# Side-chain swaps in a minibinder against a Bacteroidota DUF6265 domain-containing protein

A glutamate sits among aromatic and aliphatic side chains on the strands of the target, a DUF6265 domain-containing protein from Bacteroidota. A 64-residue minibinder was modelled against this surface. All structures and binding outcomes described here were computed rather than measured.

Target sequence: MKKALLPLLLIGLLSSCNVAKNPSKALKKLEFLQGNWQYEDQGVHVIEKWNSAPGAMSGTSLLILKGDTAFQENIKVSEVDGKMMYKSTMGKYIIEELKTLPLTRCTARRAVFGNMNQMNSVYICYSFKRGKLFVEMRDLVDNKVIHDKYGLEKIN

Starting binder sequence: MVRRIFRAIRDLLANPSAYPSYPEPDGTVYEVDLPMTRSVIRILFRVDRDGEVEVLSVEKFPAR

Predicted complex (target, then binder):
Amino acid sequence: MKKALLPLLLIGLLSSCNVAKNPSKALKKLEFLQGNWQYEDQGVHVIEKWNSAPGAMSGTSLLILKGDTAFQENIKVSEVDGKMMYKSTMGKYIIEELKTLPLTRCTARRAVFGNMNQMNSVYICYSFKRGKLFVEMRDLVDNKVIHDKYGLEKIN
Amino acid sequence: MVRRIFRAIRDLLANPSAYPSYPEPDGTVYEVDLPMTRSVIRILFRVDRDGEVEVLSVEKFPAR
Repeated sequence: MKKALLPLLLIGLLSSCNVAKNPSKALKKLEFLQGNWQYEDQGVHVIEKWNSAPGAMSGTSLLILKGDTAFQENIKVSEVDGKMMYKSTMGKYIIEELKTLPLTRCTARRAVFGNMNQMNSVYICYSFKRGKLFVEMRDLVDNKVIHDKYGLEKIN
Repeated sequence: MVRRIFRAIRDLLANPSAYPSYPEPDGTVYEVDLPMTRSVIRILFRVDRDGEVEVLSVEKFPAR
């Protein structure tokens, strides 16, 4: 009887990931996003800023070319119908088909928006490790998978 | 979306011959299409002789 309890305890630990379904607890877990983050390669510079707001996390992603902001994406993570939802917009260029994804998993160092556990999964995954914010994205567009991951350094 | 555009610029710079291009005195103009669910976003980039990238236009077309 005790030998069967160890596997059940491991399953129970996995089910504690239900924090993503509790918006107030999820917001506390999402605090690792806070800050100003950057990545630069070959003169292309990305800055991603995250701040807390009442009941939400607000993000701004900037693409900078030749010292000027070429593109800006506004991101909000907030409660909609009991679920924490990731939503972004880039209204200046009329790109309104941007992602709206539910928070499905979170810890104090990792957040998954969308579905990672299916064949046709679409998701954005943030993870904090070794002082860097990693962003992993998977999308399915025109039956082709777009999968990318990059790491941002904190701006001091 | 910014992250997709960032990747598109990196892919362009890594393999410019994969893209329609138009040589100009101030650099080469490239067409980069980003497919979306209901549209295609076409960005025209200029890459100058120093490798600096500039956005010239962004257009939206219906998907087929």

That glutamate, target E48, formed a salt bridge with R3 in the binder's first helix. Binder V2, I5, F6 and I9 covered a nonpolar patch including target V44, V46, L63 and F71, while the binder's strands and a loop reached target L65, K66 and the Y93–E97 loop. Each step applied swaps to the baseline, the best design up to that point, beginning with the starting binder.

## Step 1: T37G/V58A

The predicted verdict on T37G/V58A was impaired binding. Binder loop residues T37 and R38 had made backbone hydrogen bonds to target E97, and both bonds disappeared. On strand 4, A58 still reached target F71 and Y93, though with less nonpolar surface than valine. Either change could have contributed, and the baseline stood.

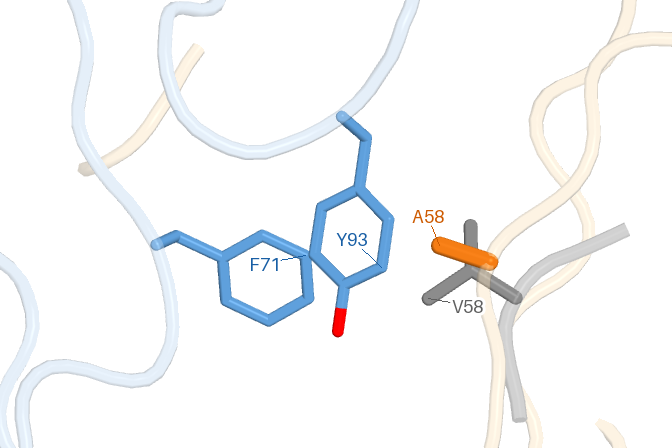
V58A beside target F71 and Y93, with the old side chain gray, the new one orange and target residues blue. Each close-up shows one of several predicted models, with close polar atoms joined by dashes; the text follows the consensus of the predictions, so the two can differ.

## Step 2: P35L/V53A

Carrying P35L/V53A, the binder was predicted to bind about as well as the baseline, which was retained. Strand residues P35 and V53 had rested against target V141 and L65, respectively, and their replacements only grazed them. Neither contact appeared essential.

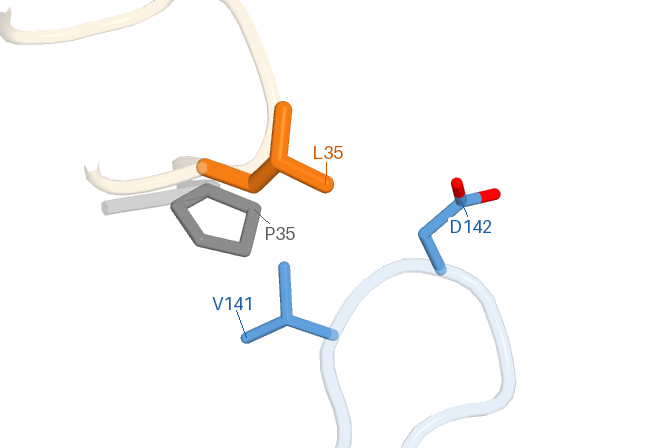
P35L beside target V141 and D142.

## Step 3: R10Y/S39R

R10Y/S39R was notable for a large predicted loss of binding and was dropped. Binder R10 had paired with target D41, and S39 on strand 3 had hydrogen-bonded to target E97. The variant could not be placed reliably on the target, so its contacts offered no explanation.

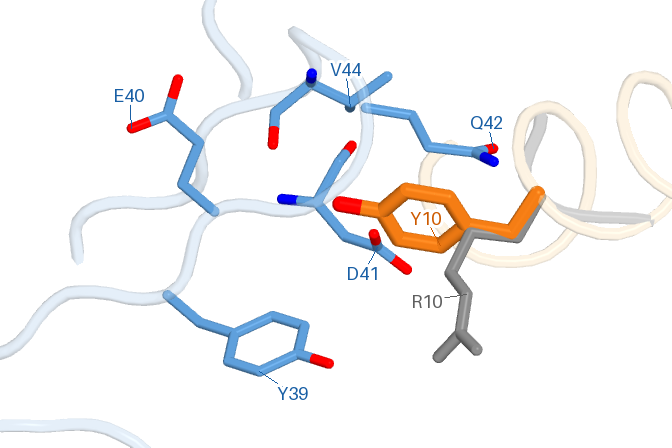
R10Y, laid onto the earlier design's pose, near target Y39, D41, Q42 and V44.

## Step 4: I5E/R10E/V53A

I5E/R10E/V53A underperformed the baseline in prediction and was set aside. Binder E5 gave up isoleucine's contact with target L63 and brought negative charge near target E73, while E10 lost the salt bridge to target D41. Since V53A had been tolerated in step 2, the glutamates were the likelier cause.

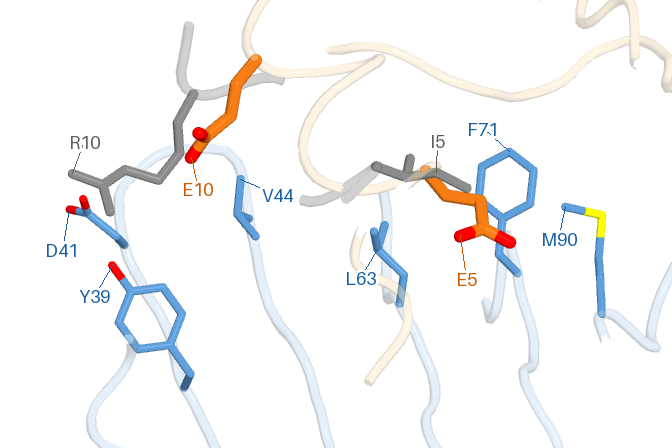
I5E and R10E near target Y39, D41, V44, L63, F71 and M90.

## Step 5: P35Y/T37F/I43Y

Against the target, P35Y/T37F/I43Y was predicted to perform far worse than the baseline, which stayed. On strand 3, Y43 retained isoleucine's contact with target F71, but Y35 only brushed target V141 and F37 lost the backbone bond to target E97. The added rings apparently found little to engage.

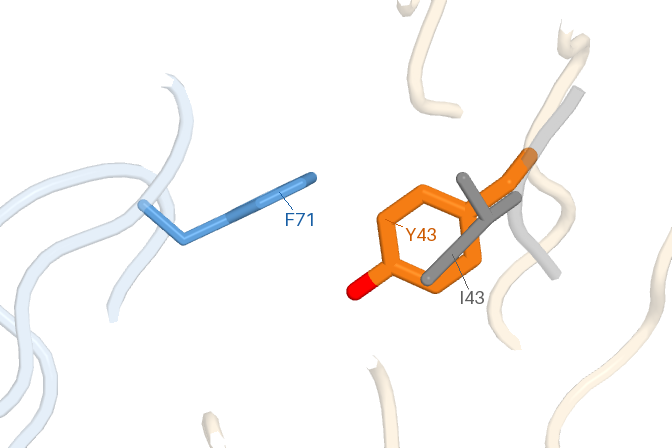
I43Y beside target F71.

## Step 6: V2E/D48S

Predicted binding was greatly impaired by V2E/D48S, and the pair was discarded. Binder V2 had nestled among target V46, S61, L63 and F71. Glutamate hydrogen-bonded to S61 but left V46 and F71, and lay close to the like-charged target E73, probably a poor trade. On strand 3, S48 also forfeited the salt bridge to target K66.

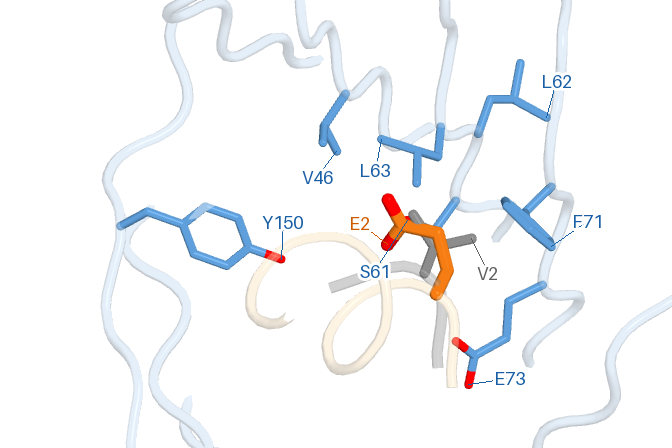
V2E among target V46, S61, L63, F71 and E73.

## Step 7: R4L/F6Y/V55M

For R4L/F6Y/V55M, the computed verdict was much weaker binding, leaving the baseline in place. Binder L4 added contact with target M137, and M55 with target A70. Y6 hydrogen-bonded to target Y39 and D41 but left V46, while binder R10 lost its salt bridge to D41. The new hydroxyl may have competed for that carboxylate.

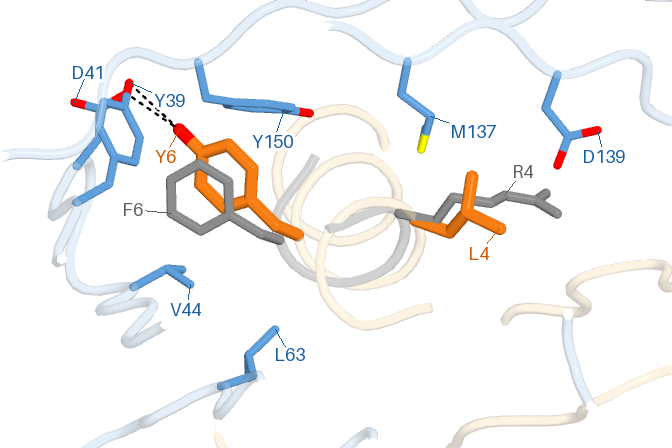
F6Y and R4L near target Y39, D41, V44, M137, D139 and Y150.

## Step 8: F6Y/K60R

With F6Y/K60R, the binder was predicted to bind less well than the baseline and was not kept. Binder Y6 preserved phenylalanine's contacts and hydrogen-bonded to target D41, while R60, like lysine, only skirted target I94 and E96. Binder S39 lost its hydrogen bond to target E97, but the contacts did not clearly explain the decline.

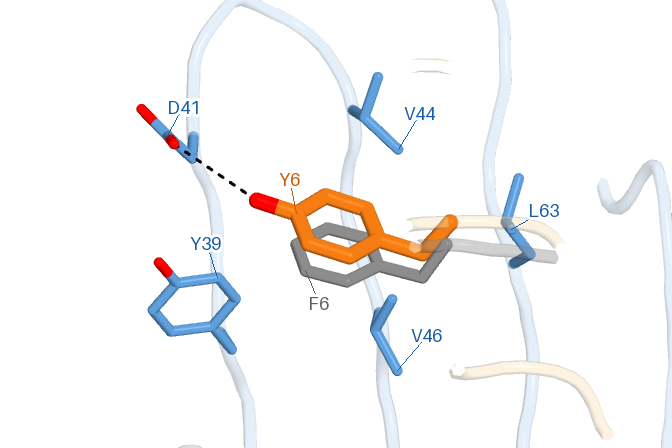
F6Y among target Y39, D41, V44, V46 and L63.

## Step 9: R7E/I41L

R7E/I41L was of interest for impairing predicted binding, and went no further. In the helix, R7E turned a salt bridge with target D148 into a like-charge encounter. On strand 3, L41 lost isoleucine's contact with target I95. Both repulsion and looser packing were plausible causes.

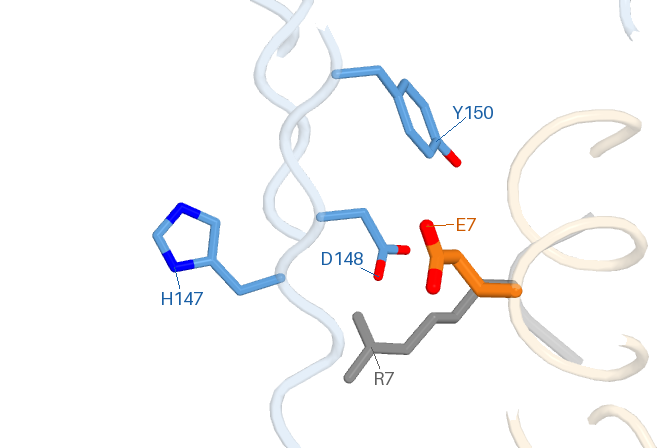
R7E beside target H147, D148 and Y150.

## Step 10: S39D/I43V/E54L

S39D/I43V/E54L fell far short of the baseline in predicted binding and was rejected. Binder D39 lost serine's hydrogen bond to target E97, the shorter V43 scarcely reached target F71, and L54 could not replace glutamate's salt bridge to target K66. The binder loop's backbone bonds to E97 also vanished, so the cost may have been cumulative.

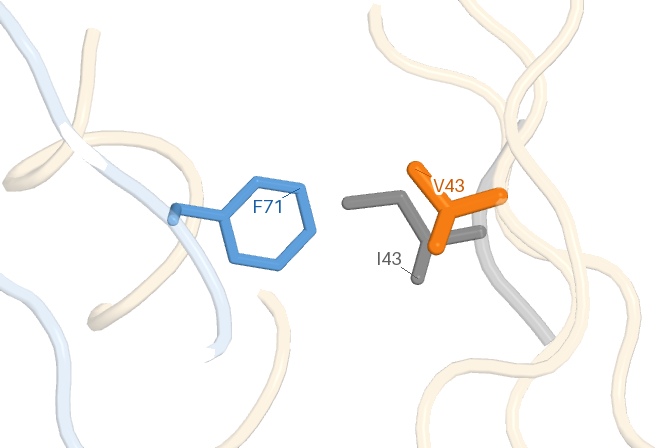
I43V beside target F71.

## Step 11: I5L/I41T

The I5L/I41T form was predicted to perform worse than the baseline, which was kept. Binder L5 touched target F71 but no longer L63, suggesting that isoleucine's branching fitted this patch better. The smaller, polar T41 lost target I95, and binder R38 disengaged from target E97.

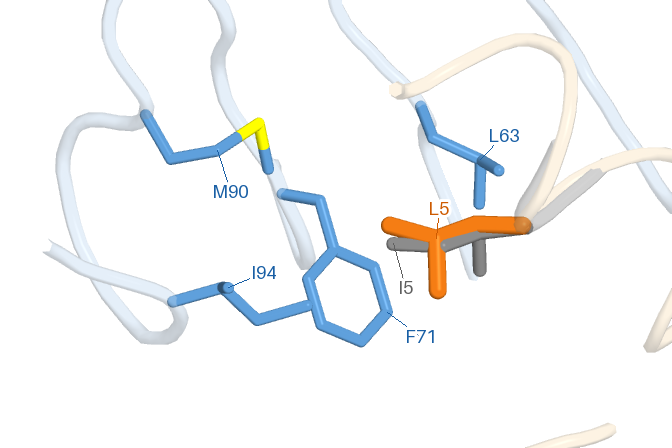
I5L near target L63, F71, M90 and I94.

## Step 12: R3K/M36Y/T37G

Predicted binding was improved in R3K/M36Y/T37G, which became the baseline. Binder K3 kept arginine's salt bridge to target E48 and hydrogen bond to Y126, and exchanged contact with target Y150 for I124. Its slimmer side chain may have suited this partly nonpolar pocket.

On strand 2, Y36 stayed against target E97 and added a hydrogen bond to the target L98 backbone, while binder R4 gained a salt bridge to target D139. G37 again lacked the bond to E97, evidently a tolerable loss here. No single swap could be credited.

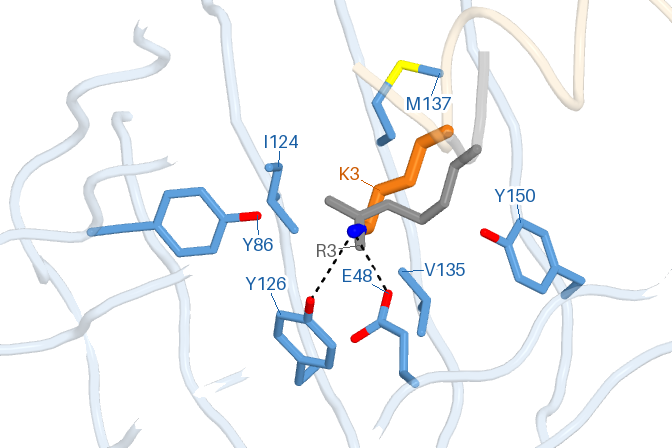
R3K among target E48, I124, Y126, V135, M137 and Y150.

## Step 13: E52A/V53S

The verdict on E52A/V53S was weaker predicted binding, so the step 12 baseline remained. Binder A52 still met target K66, but without a complementary charge, and S53 hardly reached target L65. Alanine at 53 had been tolerated, so serine's polarity or the missing carboxylate may have mattered more than size at 53.

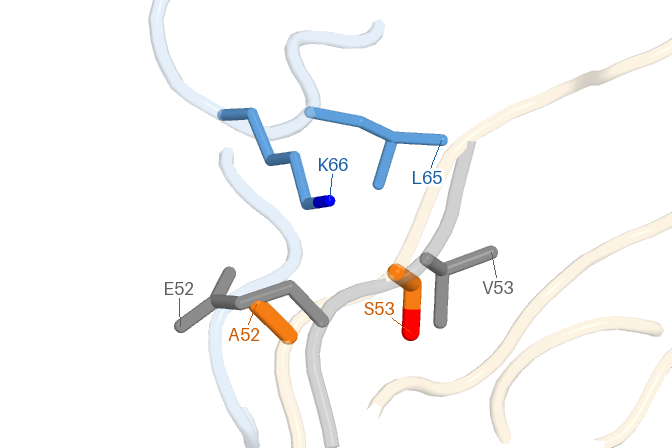
V53S and E52A beside target L65 and K66.

## Step 14: R4E/E52L

Bearing R4E/E52L, the binder was predicted to be weaker than the baseline and was not adopted. Binder E4 found a salt bridge with target K99 but faced the like charge of D139, arginine's former partner. Binder L52 and D48 both lost target K66. The new pairing apparently did not compensate.

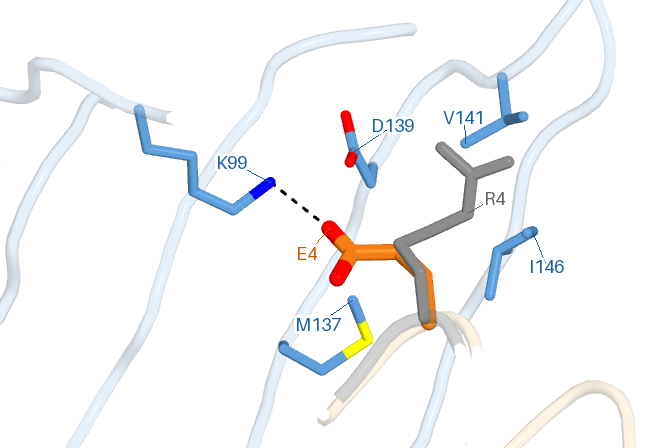
R4E near target K99, M137, D139 and I146.

## Step 15: I41Y/V55A

I41Y/V55A was notable for improving predicted binding, and was carried forward as the baseline. Binder I41 had lost lasting contact with the target, and the longer tyrosine reached target I95. On strand 4, A55 kept valine's contact with target F71. Binder R38 regained its backbone bond to target E97, and K60 paired with target E96. Together, the swaps may have seated the binder's strands better against this loop.

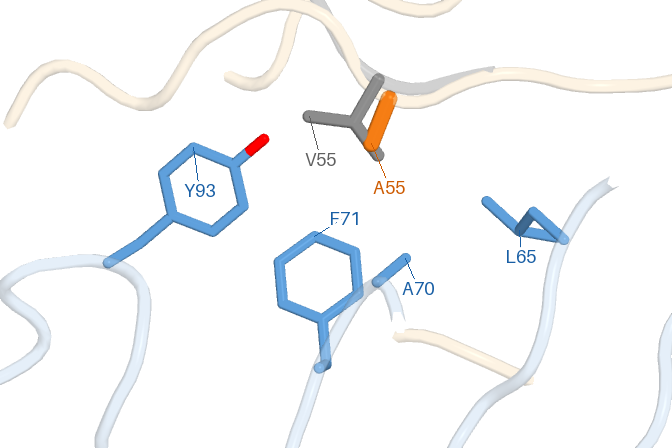
V55A near target L65, A70, F71 and Y93.

## Step 16: R4K/F6W/E54I

R4K/F6W/E54I trailed the baseline by a wide predicted margin and was dropped. Binder K4 kept target M137 but lost I146 and the D139 salt bridge, while I54 came to rest on target K66. W6 met the same residues as phenylalanine, yet binder K3 lost target I124 and Y126. The larger ring or the shorter cation may have unsettled the helix.

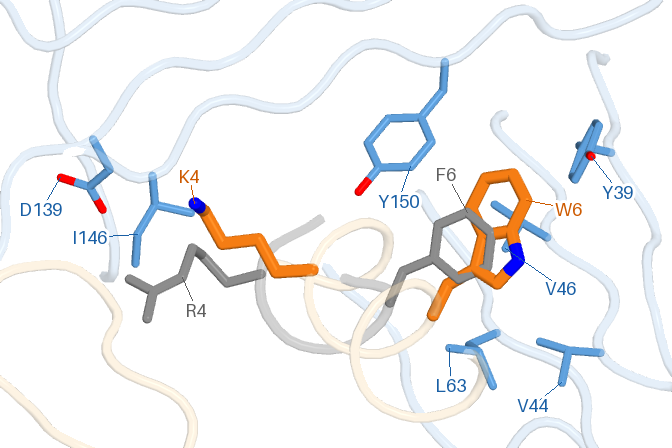
F6W and R4K near target Y39, V44, V46, D139, I146 and Y150.

## Step 17: K3E/E54K/A55E

Against the target, K3E/E54K/A55E was computed to perform far worse than the baseline, which stood. Binder E3 replaced the salt bridge to target E48 with like-charge proximity to both E48 and E73, and the binder shifted position. K54 remained marginal, and E55 lost target F71. Repulsion at position 3 was a likely contributor.

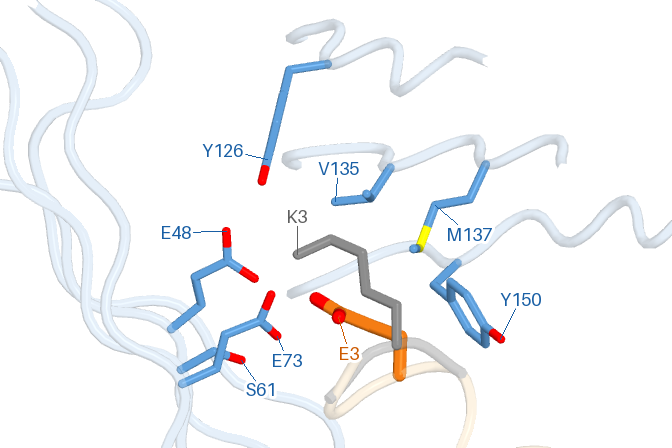
K3E near target E48, E73, Y126, V135, M137 and Y150.

## Step 18: R10N/L13K/F45M

Predicted binding was sharply impaired in R10N/L13K/F45M, and the baseline was retained. Binder R10 had by now paired with target D148, a link that asparagine lost. N10 and K13 hydrogen-bonded to the backbone of target D41 and Q42, respectively, while M45 lost phenylalanine's faint contact with target L65 and F71. The binder moved and K3 left target I124 and Y126, perhaps outweighing the new bonds.

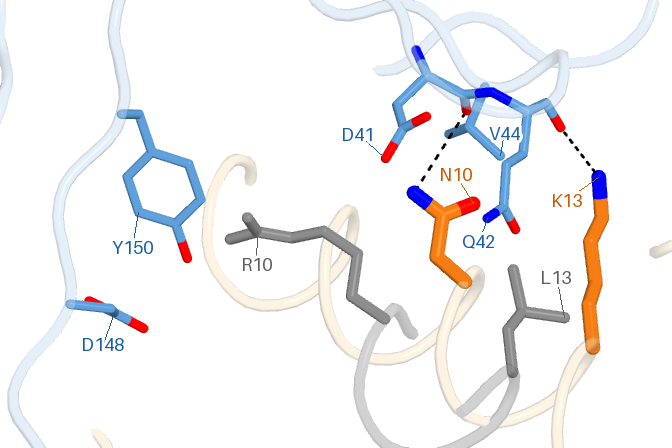
R10N and L13K near target D41, Q42, V44 and D148.

## Step 19: F6H/V58A

The predicted verdict on F6H/V58A was impaired binding, and the baseline was unchanged. The smaller, more polar H6 lost target V44, A58 lost target F71, and binder Y41 slipped from target I95 to I94. Reduced nonpolar coverage was a plausible cause.

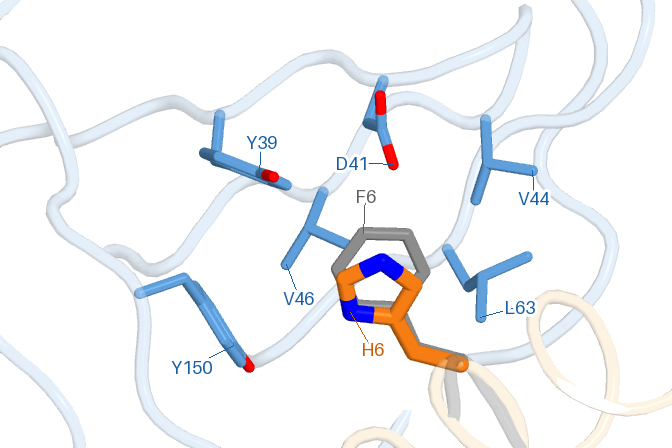
F6H among target Y39, V44, V46 and Y150.

## Final design and preferences of the site

The best design, from step 15, carried R3K/M36Y/T37G/I41Y/V55A. It was predicted to bind far better than the starting binder, with a confidently modelled interface.

Final binder sequence: MVKRIFRAIRDLLANPSAYPSYPEPDGTVYEVDLPYGRSVYRILFRVDRDGEVEALSVEKFPAR

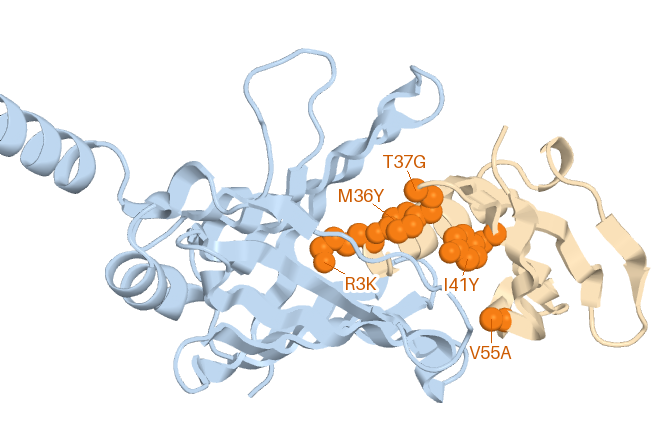
The final complex, with the target pale blue, the binder pale orange and side chains differing from the start shown as orange spheres.

Because swaps were always combined, preferences at single positions remained inferences. The predictions favored a helix with a nonpolar face, formed by binder V2, I5, F6 and I9, over target V44, V46, L63 and F71. Beside it they favored positive charge: lysine at binder position 3 for target E48, and arginines at 4, 7 and 10 for target D139 and D148.

On the binder's strands, the predictions favored tyrosines at 36 and 41 against the target's I95–K99 stretch, nonpolar I43, A55 and V58 around target F71, and acidic D48 and E52 near target K66. Positions 35 and 53 tolerated leucine and alanine, respectively.

The predictions argued against glutamate on the helix's binding face, against charge at binder position 55, and against replacing F6 with tyrosine, tryptophan or histidine. New hydrogen bonds did not rescue variants that gave up nonpolar contacts or placed like charges together.